# Nanobody mutations against an Actinomycetes head-tail adaptor protein

The site on this head-tail adaptor protein from Actinomycetes posed a mixed chemical problem. Its strands and loops set acidic side chains and threonine hydroxyls among valines, isoleucines and tryptophans. A binder had to cover nonpolar surface while compensating polar groups for the water it displaced.

Target sequence: MSSADTIGLWHGIQRNTENASFAVNDIYRESDASVRVLLRVAAPEVQHHTLRIGETFPVRDETWKLAELTGWPSEDDWTVVLRRVTAASA

Starting nanobody (VHH): QVQLVETGGGLVQPGGSLRLSCTASGFPLEFYGMNWVRQAPGKGLEWLSSIRPRIGTTTYADSVKGRFTISRDNAKNTLYLQMNSLQPDDTAVYFCAREASVGSGSLFAYWGQGTQVTVSS

In silico complex, binder last:
Amino acid sequence: MSSADTIGLWHGIQRNTENASFAVNDIYRESDASVRVLLRVAAPEVQHHTLRIGETFPVRDETWKLAELTGWPSEDDWTVVLRRVTAASA
Amino acid sequence: QVQLVETGGGLVQPGGSLRLSCTASGFPLEFYGMNWVRQAPGKGLEWLSSIRPRIGTTTYADSVKGRFTISRDNAKNTLYLQMNSLQPDDTAVYFCAREASVGSGSLFAYWGQGTQVTVSS
């Protein structure tokens, strides 16, 4: 997997690709076992997604996945990892 | 497709040094907490050191603090453990391990095969 297929997001940043911009607006505990990530995606219009870890979302004609969350709830070093999903049919 | 491969183990005399490498594929190493863990003969697993995602704050078990240094090279997607002042008690198989995602129920999601370090005169 190339690094072009994977984006890391953390507190206070926006990541831009040729096709879109990505930022995390919020991370919160939905239940004892479940965390939600509020993701802002502009491509070029802004859309908001509220995602559980493992869920996918569209970006133009691509499919992206909220792959992992590490370091949370620490404010200083949490990292949301997004991954572009290549064709899953095989 | 996530893979971790440890290298750099071997035989060394007491007081000697070794540098272990852990090459990661399938994920950008920088985005995850990375860890070194060892298992001495007939013993359980012993956590040694962690490096946090991105910023890279390091922590160490008391047993290795001051002797071992964890580091990474993001361009090579490789984690390192520099081990100095090695003693016979440091004889073990050494593993690198990737932090599991929040909510997975596990501390570590992926492990390497391990590399043997033997310290004897």

All structures and outcomes here were computed, and none was measured. Numbering runs sequentially along each chain and follows no antibody scheme. Each mutant was made from, and compared with, the baseline, meaning the best binder up to that point.

In the starting model, the binder's CDR1 lay across the target's strands, CDR2 met the region around target D77, and CDR3 ran along target E68 to W72.

## S101→Y

Predicted binding was weaker with this CDR3 mutation. S101 had rested against target E68 and hydrogen bonded to the backbone of target L69. The mutant could not be placed reliably, but a tyrosine probably carried its hydroxyl too far out to make the same bond.

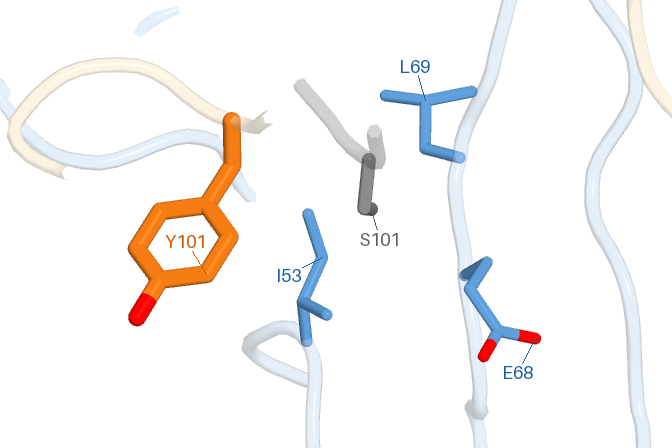
S101→Y laid onto the baseline pose, with the old side chain gray, the new one orange and target I53, E68 and L69 blue. Only one of the repeated predictions is pictured each time, with dashes for its possible hydrogen bonds; a bond that most other predictions lack is treated as absent in the text.

## G26→A

Adding a methyl group here in CDR1 left predicted binding about the same, and the baseline stayed. G26 had no lasting contact with the target, which may explain the indifference, although the mutant's pose was uncertain.

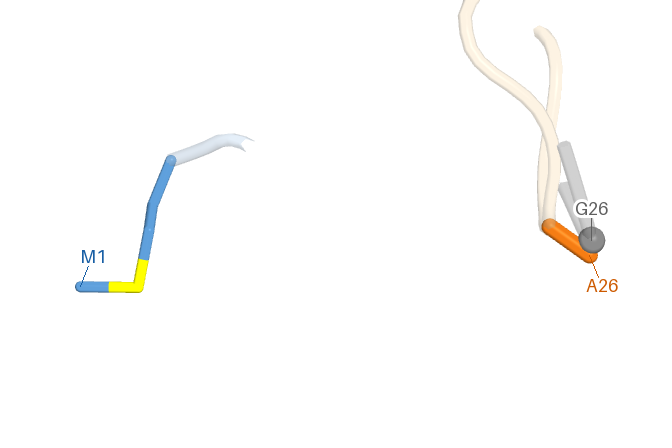
G26→A near target M1.

## E99→Y

This mutation was predicted to destabilize the complex. E99 in CDR3 had leaned on target T70. A rigid ring may have fitted there less easily than a flexible glutamate, but no dependable model was available to show it.

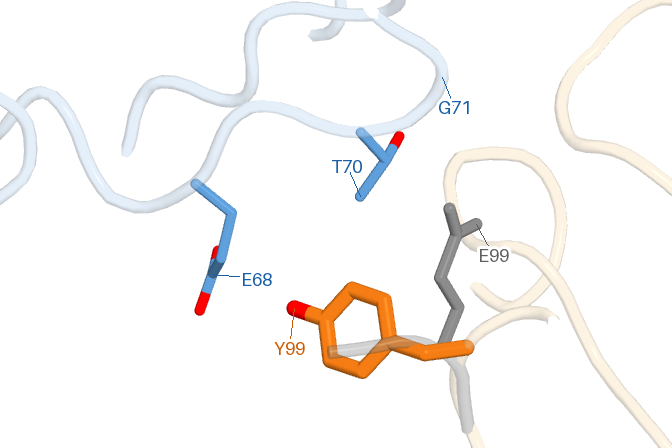
E99→Y laid onto the baseline pose beside target E68, T70 and G71.

## G26→R + Y32→K

The double CDR1 mutant underperformed in silico. G26 had made no steady contact, whereas Y32 had hydrogen bonded to target E68 and touched target T70 and V81. Adding positive charge was evidently not enough, even against an acidic site. The pose was unresolved, and neither mutation could be blamed alone.

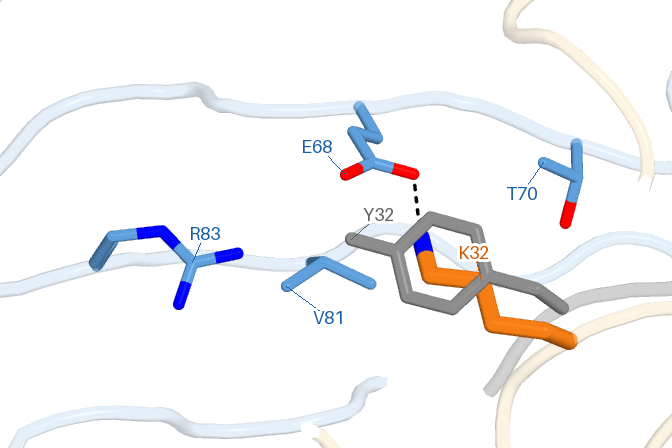
Y32→K with target E68, T70, V81 and R83.

## R98→H + S101→K

These CDR3 mutations brought a predicted loss. R98 had formed a salt bridge with target E68, beside the bond from binder S101 to the target L69 backbone. Histidine is shorter than arginine and mostly neutral, and lysine is much longer than serine, so both interactions may have suffered. No reliable pose emerged to confirm this.

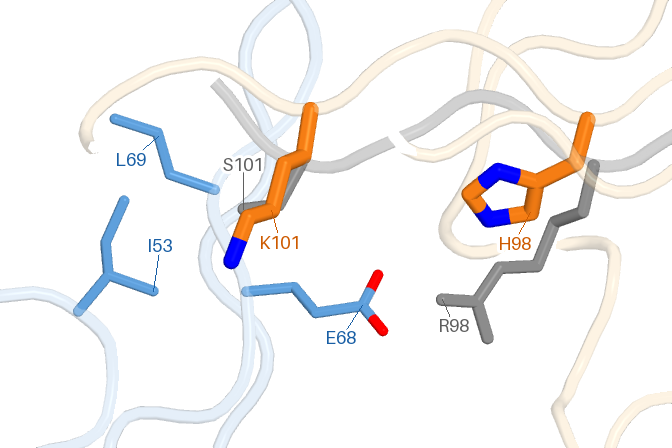
R98→H + S101→K with target I53, E68 and L69.

## F31→L + E99→H

This mutant was predicted to bind more weakly. F31 in CDR1 had covered target T6, I7, G8, T79 and V81, and its backbone had hydrogen bonded to target T70, which binder E99 also touched. Leucine may have covered less of that patch, though the mutant's placement was unclear and the histidine could have contributed.

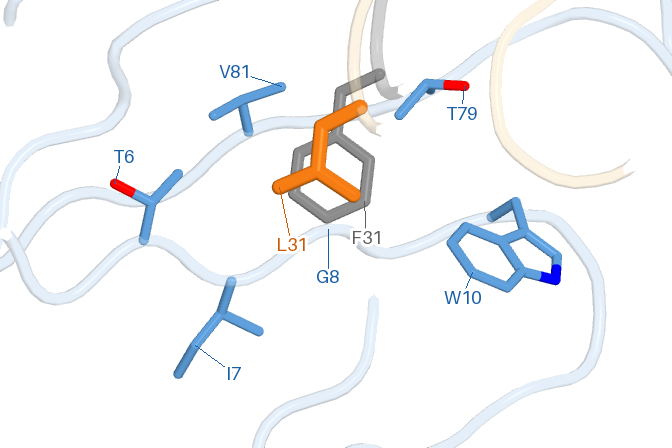
F31→L with target T6, I7, G8, W10, T79 and V81.

## Y32→F

Removing one hydroxyl from CDR1 gave a large predicted gain, and this mutant became the baseline. Y32 had contacted target E68, T70 and V81. F32 left E68, giving up a hydrogen bond, and lay against target T70, T79 and V81.

Its neighbours shifted too. Binder F31 exchanged target T6 and I7 for W10 and gained a backbone hydrogen bond to target T79. Binder P53 reached target D77, while binder P28 left target T6. The hydroxyl may have cost more to bury than its bond repaid, or held the loop in a poorer position.

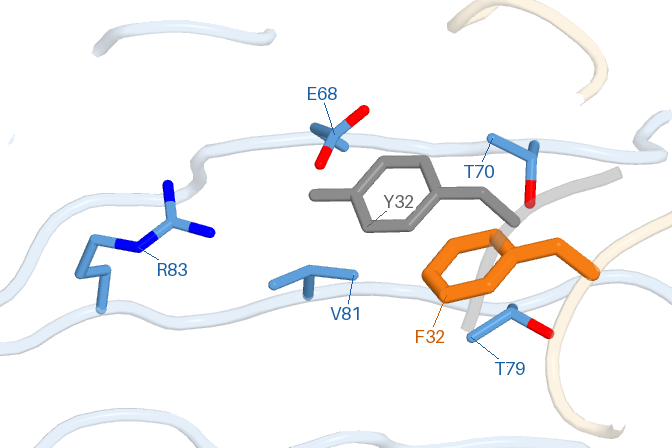
Y32→F with target E68, T70, T79 and V81.

## F31→R + V102→T

Predicted binding was far weaker for this pair. F31 had lain against target W10, and V102 in CDR3 against target L69 and W72, with a main-chain hydrogen bond to L69. Both mutations put polar groups where nonpolar ones had been, a likely reason for the loss. The mutant had no trustworthy pose, and the two effects were not separated.

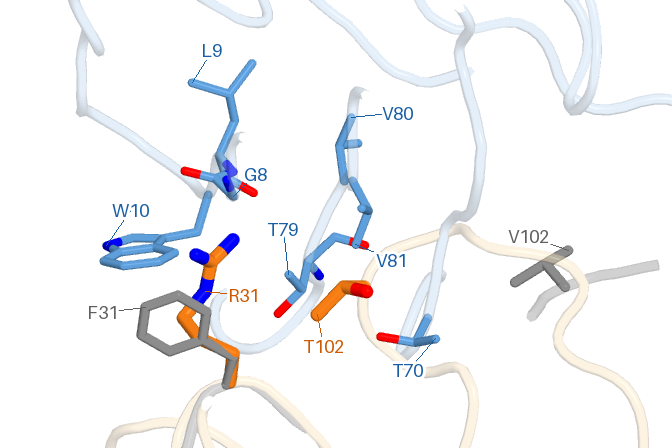
F31→R + V102→T laid onto the baseline pose, with target G8, W10, T70, T79 and V81.

## R54→S

Shortening this CDR2 side chain was predicted to destabilize the complex greatly. R54 had stretched along target W10 and D77, hydrogen bonding to target T79 and to the backbone of D77 and W78. Serine kept only the W10 contact. Binder F31 also lost its bond to target T79 and binder P53 left target D77, although CDR1 regained target T6 and I7. Arginine's reach and multiple donors probably anchored this whole region.

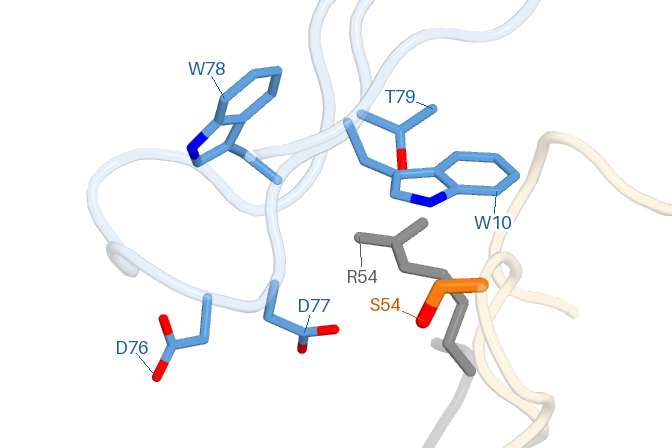
R54→S with target W10, D76, D77, W78 and T79.

## V102→I + G103→L

The pair outperformed the baseline in silico and was carried forward. I102 kept valine's contacts with target L69 and W72, including the main-chain bond, and extended to target V35 and I53. Where G103 had made no steady contact, L103 covered target A33, S34 and V35. The larger aliphatic groups probably let CDR3 bury more nonpolar surface, but the credit belonged to the two together.

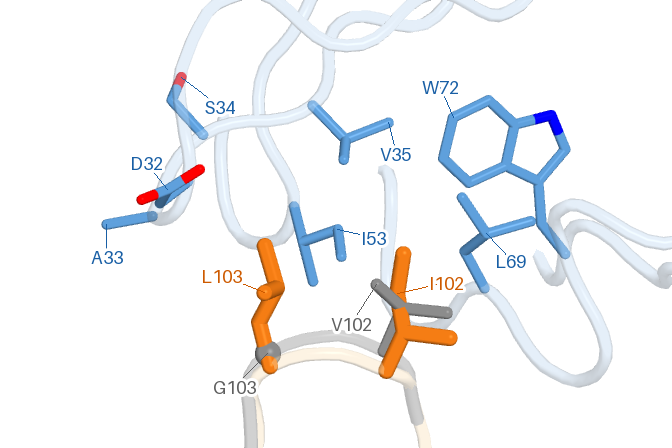
V102→I + G103→L with target A33, S34, V35, I53, L69 and W72.

## I102→W

Tryptophan caused a large predicted loss. It retained all of isoleucine's partners and added target A33 and S34, but binder L103 lost its hold on target S34 and V35. The indole seemed to crowd its own neighbour, so wider contact by one residue did not make a better interface.

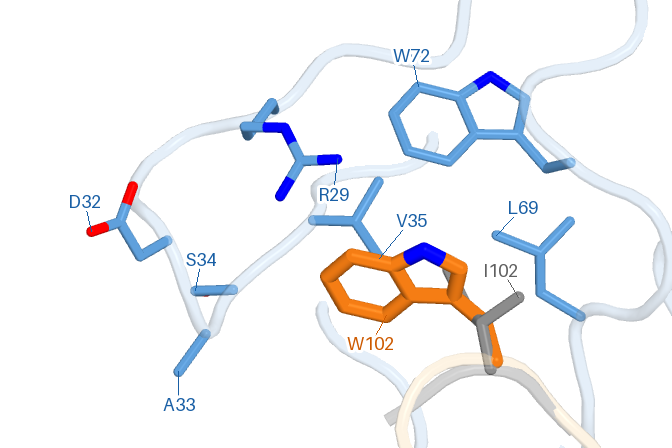
I102→W with target A33, S34, V35, L69 and W72.

## F32→G

Deleting the ring made no appreciable difference to predicted binding, and the baseline kept F32. Phenylalanine had touched target T70, T79 and V81, whereas glycine only grazed T70. Binder F31 may have compensated, moving from target W10 onto T6 and T79 and switching its backbone bond from T79 to T70. This suggested that Y32→F had owed more to removing the hydroxyl than to the ring's packing.

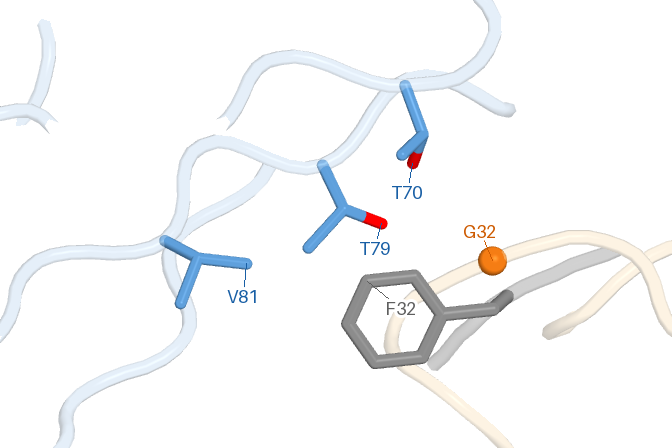
F32→G with target T70, T79 and V81.

## P53→N

This CDR2 mutant was predicted to bind much more weakly. Proline had sat against target D77, and asparagine instead hydrogen bonded to target T79. Next door, binder R54 lost its contact with target D77 and its bond to the W78 backbone. CDR1 also shifted, with F31 gaining contacts and F32 leaving target T79. Proline's rigidity probably helped to aim R54, a role the new bond could not replace.

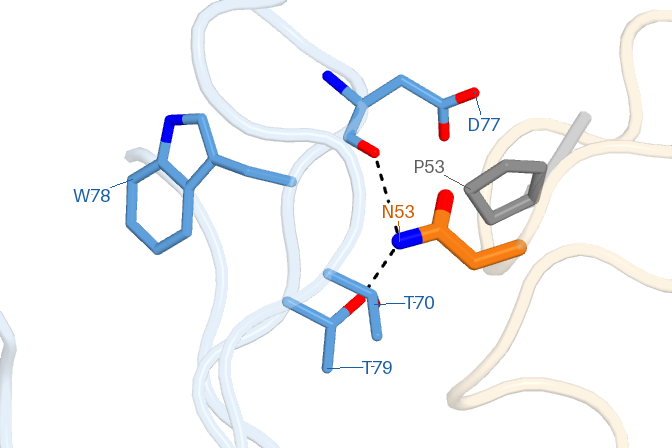
P53→N with target T70, D77, W78 and T79.

## A100→T + L103→G

These CDR3 mutations underperformed by a wide margin in silico. A100 had only brushed target T70, while L103 had covered target A33, S34 and V35. Losing the leucine was a plausible cause, but a branched threonine might also have disturbed the loop. The mutant's pose was too uncertain to decide.

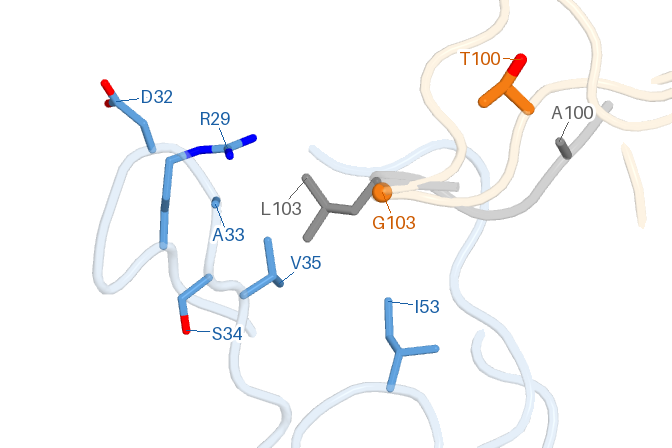
A100→T + L103→G with target D32, A33, S34, V35 and I53.

## F31→W

The larger ring was predicted to stabilize the complex, and W31 joined the baseline. Like F31, it touched target G8 and W10 and hydrogen bonded through its backbone to target T79. It also spread over target M1, S2, T6 and I7. The broad indole apparently found room by the target's N-terminus, outweighing the contact that binder F32 lost with target T79.

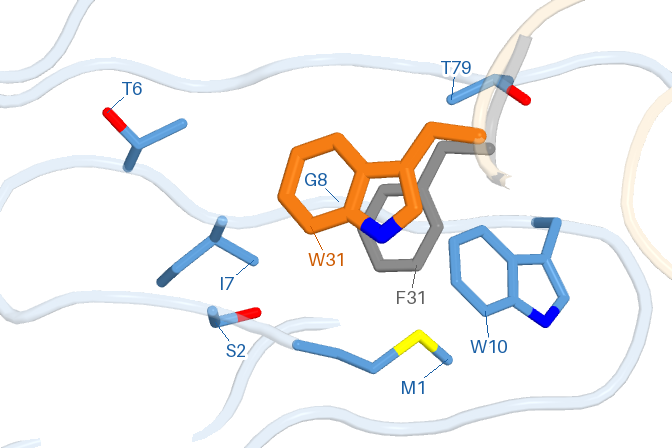
F31→W with target M1, S2, T6, I7, G8, W10 and T79.

## R98→N

A large predicted loss followed this CDR3 mutation. The salt bridge to target E68 disappeared, and asparagine found no stable partner on the target. Among other shifts, binder S101 slipped off E68 and binder R54 off target D77. A short, neutral amide presumably could neither reach the carboxylate nor balance its charge, consistent with the earlier mutant containing R98→H.

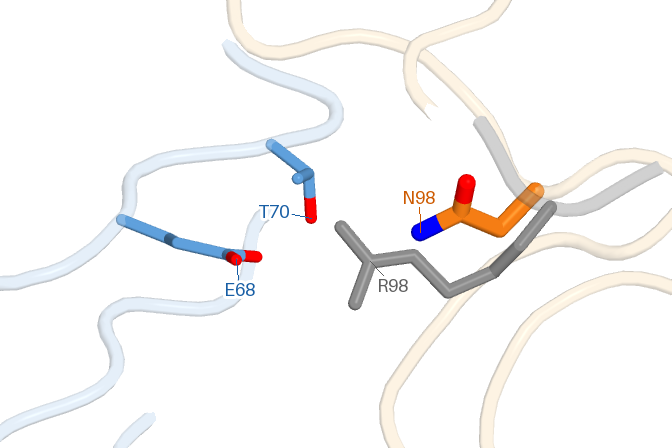
R98→N with target E68 and T70.

## W31→N + S101→N

With two asparagines, predicted binding was much weaker. W31 had spanned the target's N-terminal patch, and S101 had bonded to the target L69 backbone. A small amide was unlikely to replace the indole's surface, and may also have fitted poorly in serine's place. Without a settled pose, both explanations remained inferences.

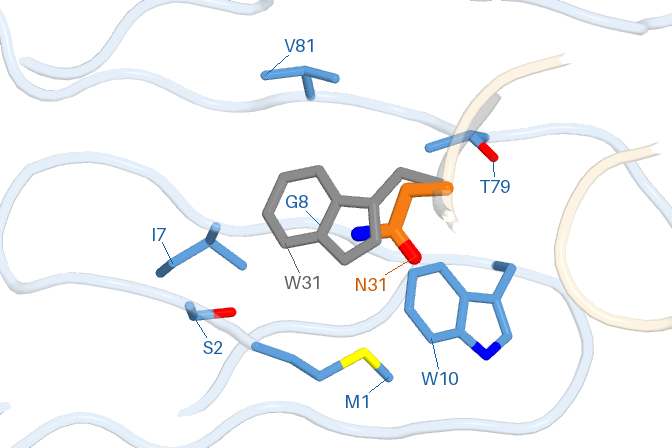
W31→N laid onto the baseline pose, with target M1, S2, I7, G8, W10 and T79.

## W31→L + R54→L

The two leucines were predicted to destabilize the complex severely. W31 and R54 had both contacted target W10 and hydrogen bonded to target T79, the former through its backbone. Leucine offers less surface than tryptophan and none of arginine's side-chain donors, so nonpolar character alone was probably insufficient. This mutant could not be positioned with confidence.

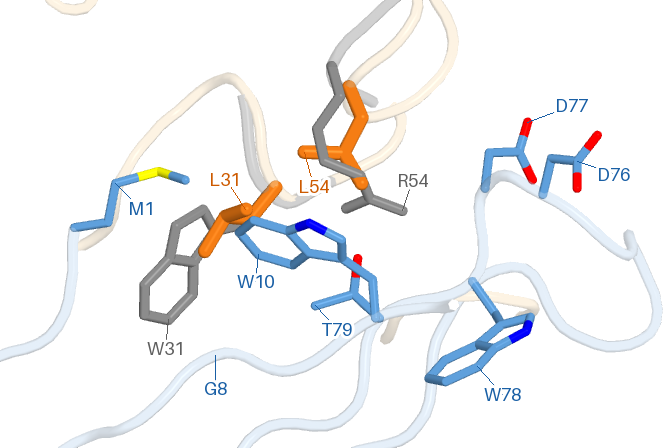
W31→L + R54→L laid onto the baseline pose, with target G8, W10, D77, W78 and T79.

## The final design: F31→W + Y32→F + V102→I + G103→L

The best design carried these four mutations. It was predicted to bind far more tightly than the starting nanobody, and its interface was modelled with confidence.

Final sequence: QVQLVETGGGLVQPGGSLRLSCTASGFPLEWFGMNWVRQAPGKGLEWLSSIRPRIGTTTYADSVKGRFTISRDNAKNTLYLQMNSLQPDDTAVYFCAREASILSGSLFAYWGQGTQVTVSS

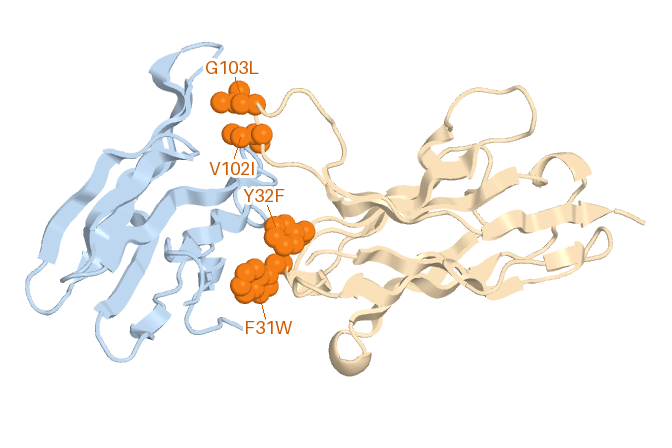
The final complex, with the target pale blue, the binder pale orange and the side chains that differ from the start as orange spheres.

## What the predictions favored

The predictions favored two nonpolar patches supported by well-placed arginines. In the binder's CDR1, a broad aromatic at position 31, best as tryptophan, covered the target's N-terminal residues and W10. Binder position 32 did better without tyrosine's hydroxyl, although the ring itself appeared dispensable. In CDR3, isoleucine at 102 and leucine at 103 together covered the surface around target V35, I53, L69 and W72.

On the polar side, the models favored binder R98 opposite target E68, and binder R54 against target W10 and D77 to T79, with proline at 53 beside it. Binder R52 also formed a salt bridge with target D77 but was never varied. No tested replacement improved on the binder's E99 or its small S101.

The changes to avoid, by these predictions, were shortening binder R54 or R98, exchanging P53 for asparagine, and putting bulky aromatics at 99, 101 or 102. Nonaromatic residues at 31 and glycine at 103 also accompanied losses, though these mutations were only made alongside others. Extra bulk appeared to help where the target offered room and neighbouring binder residues could largely keep their places.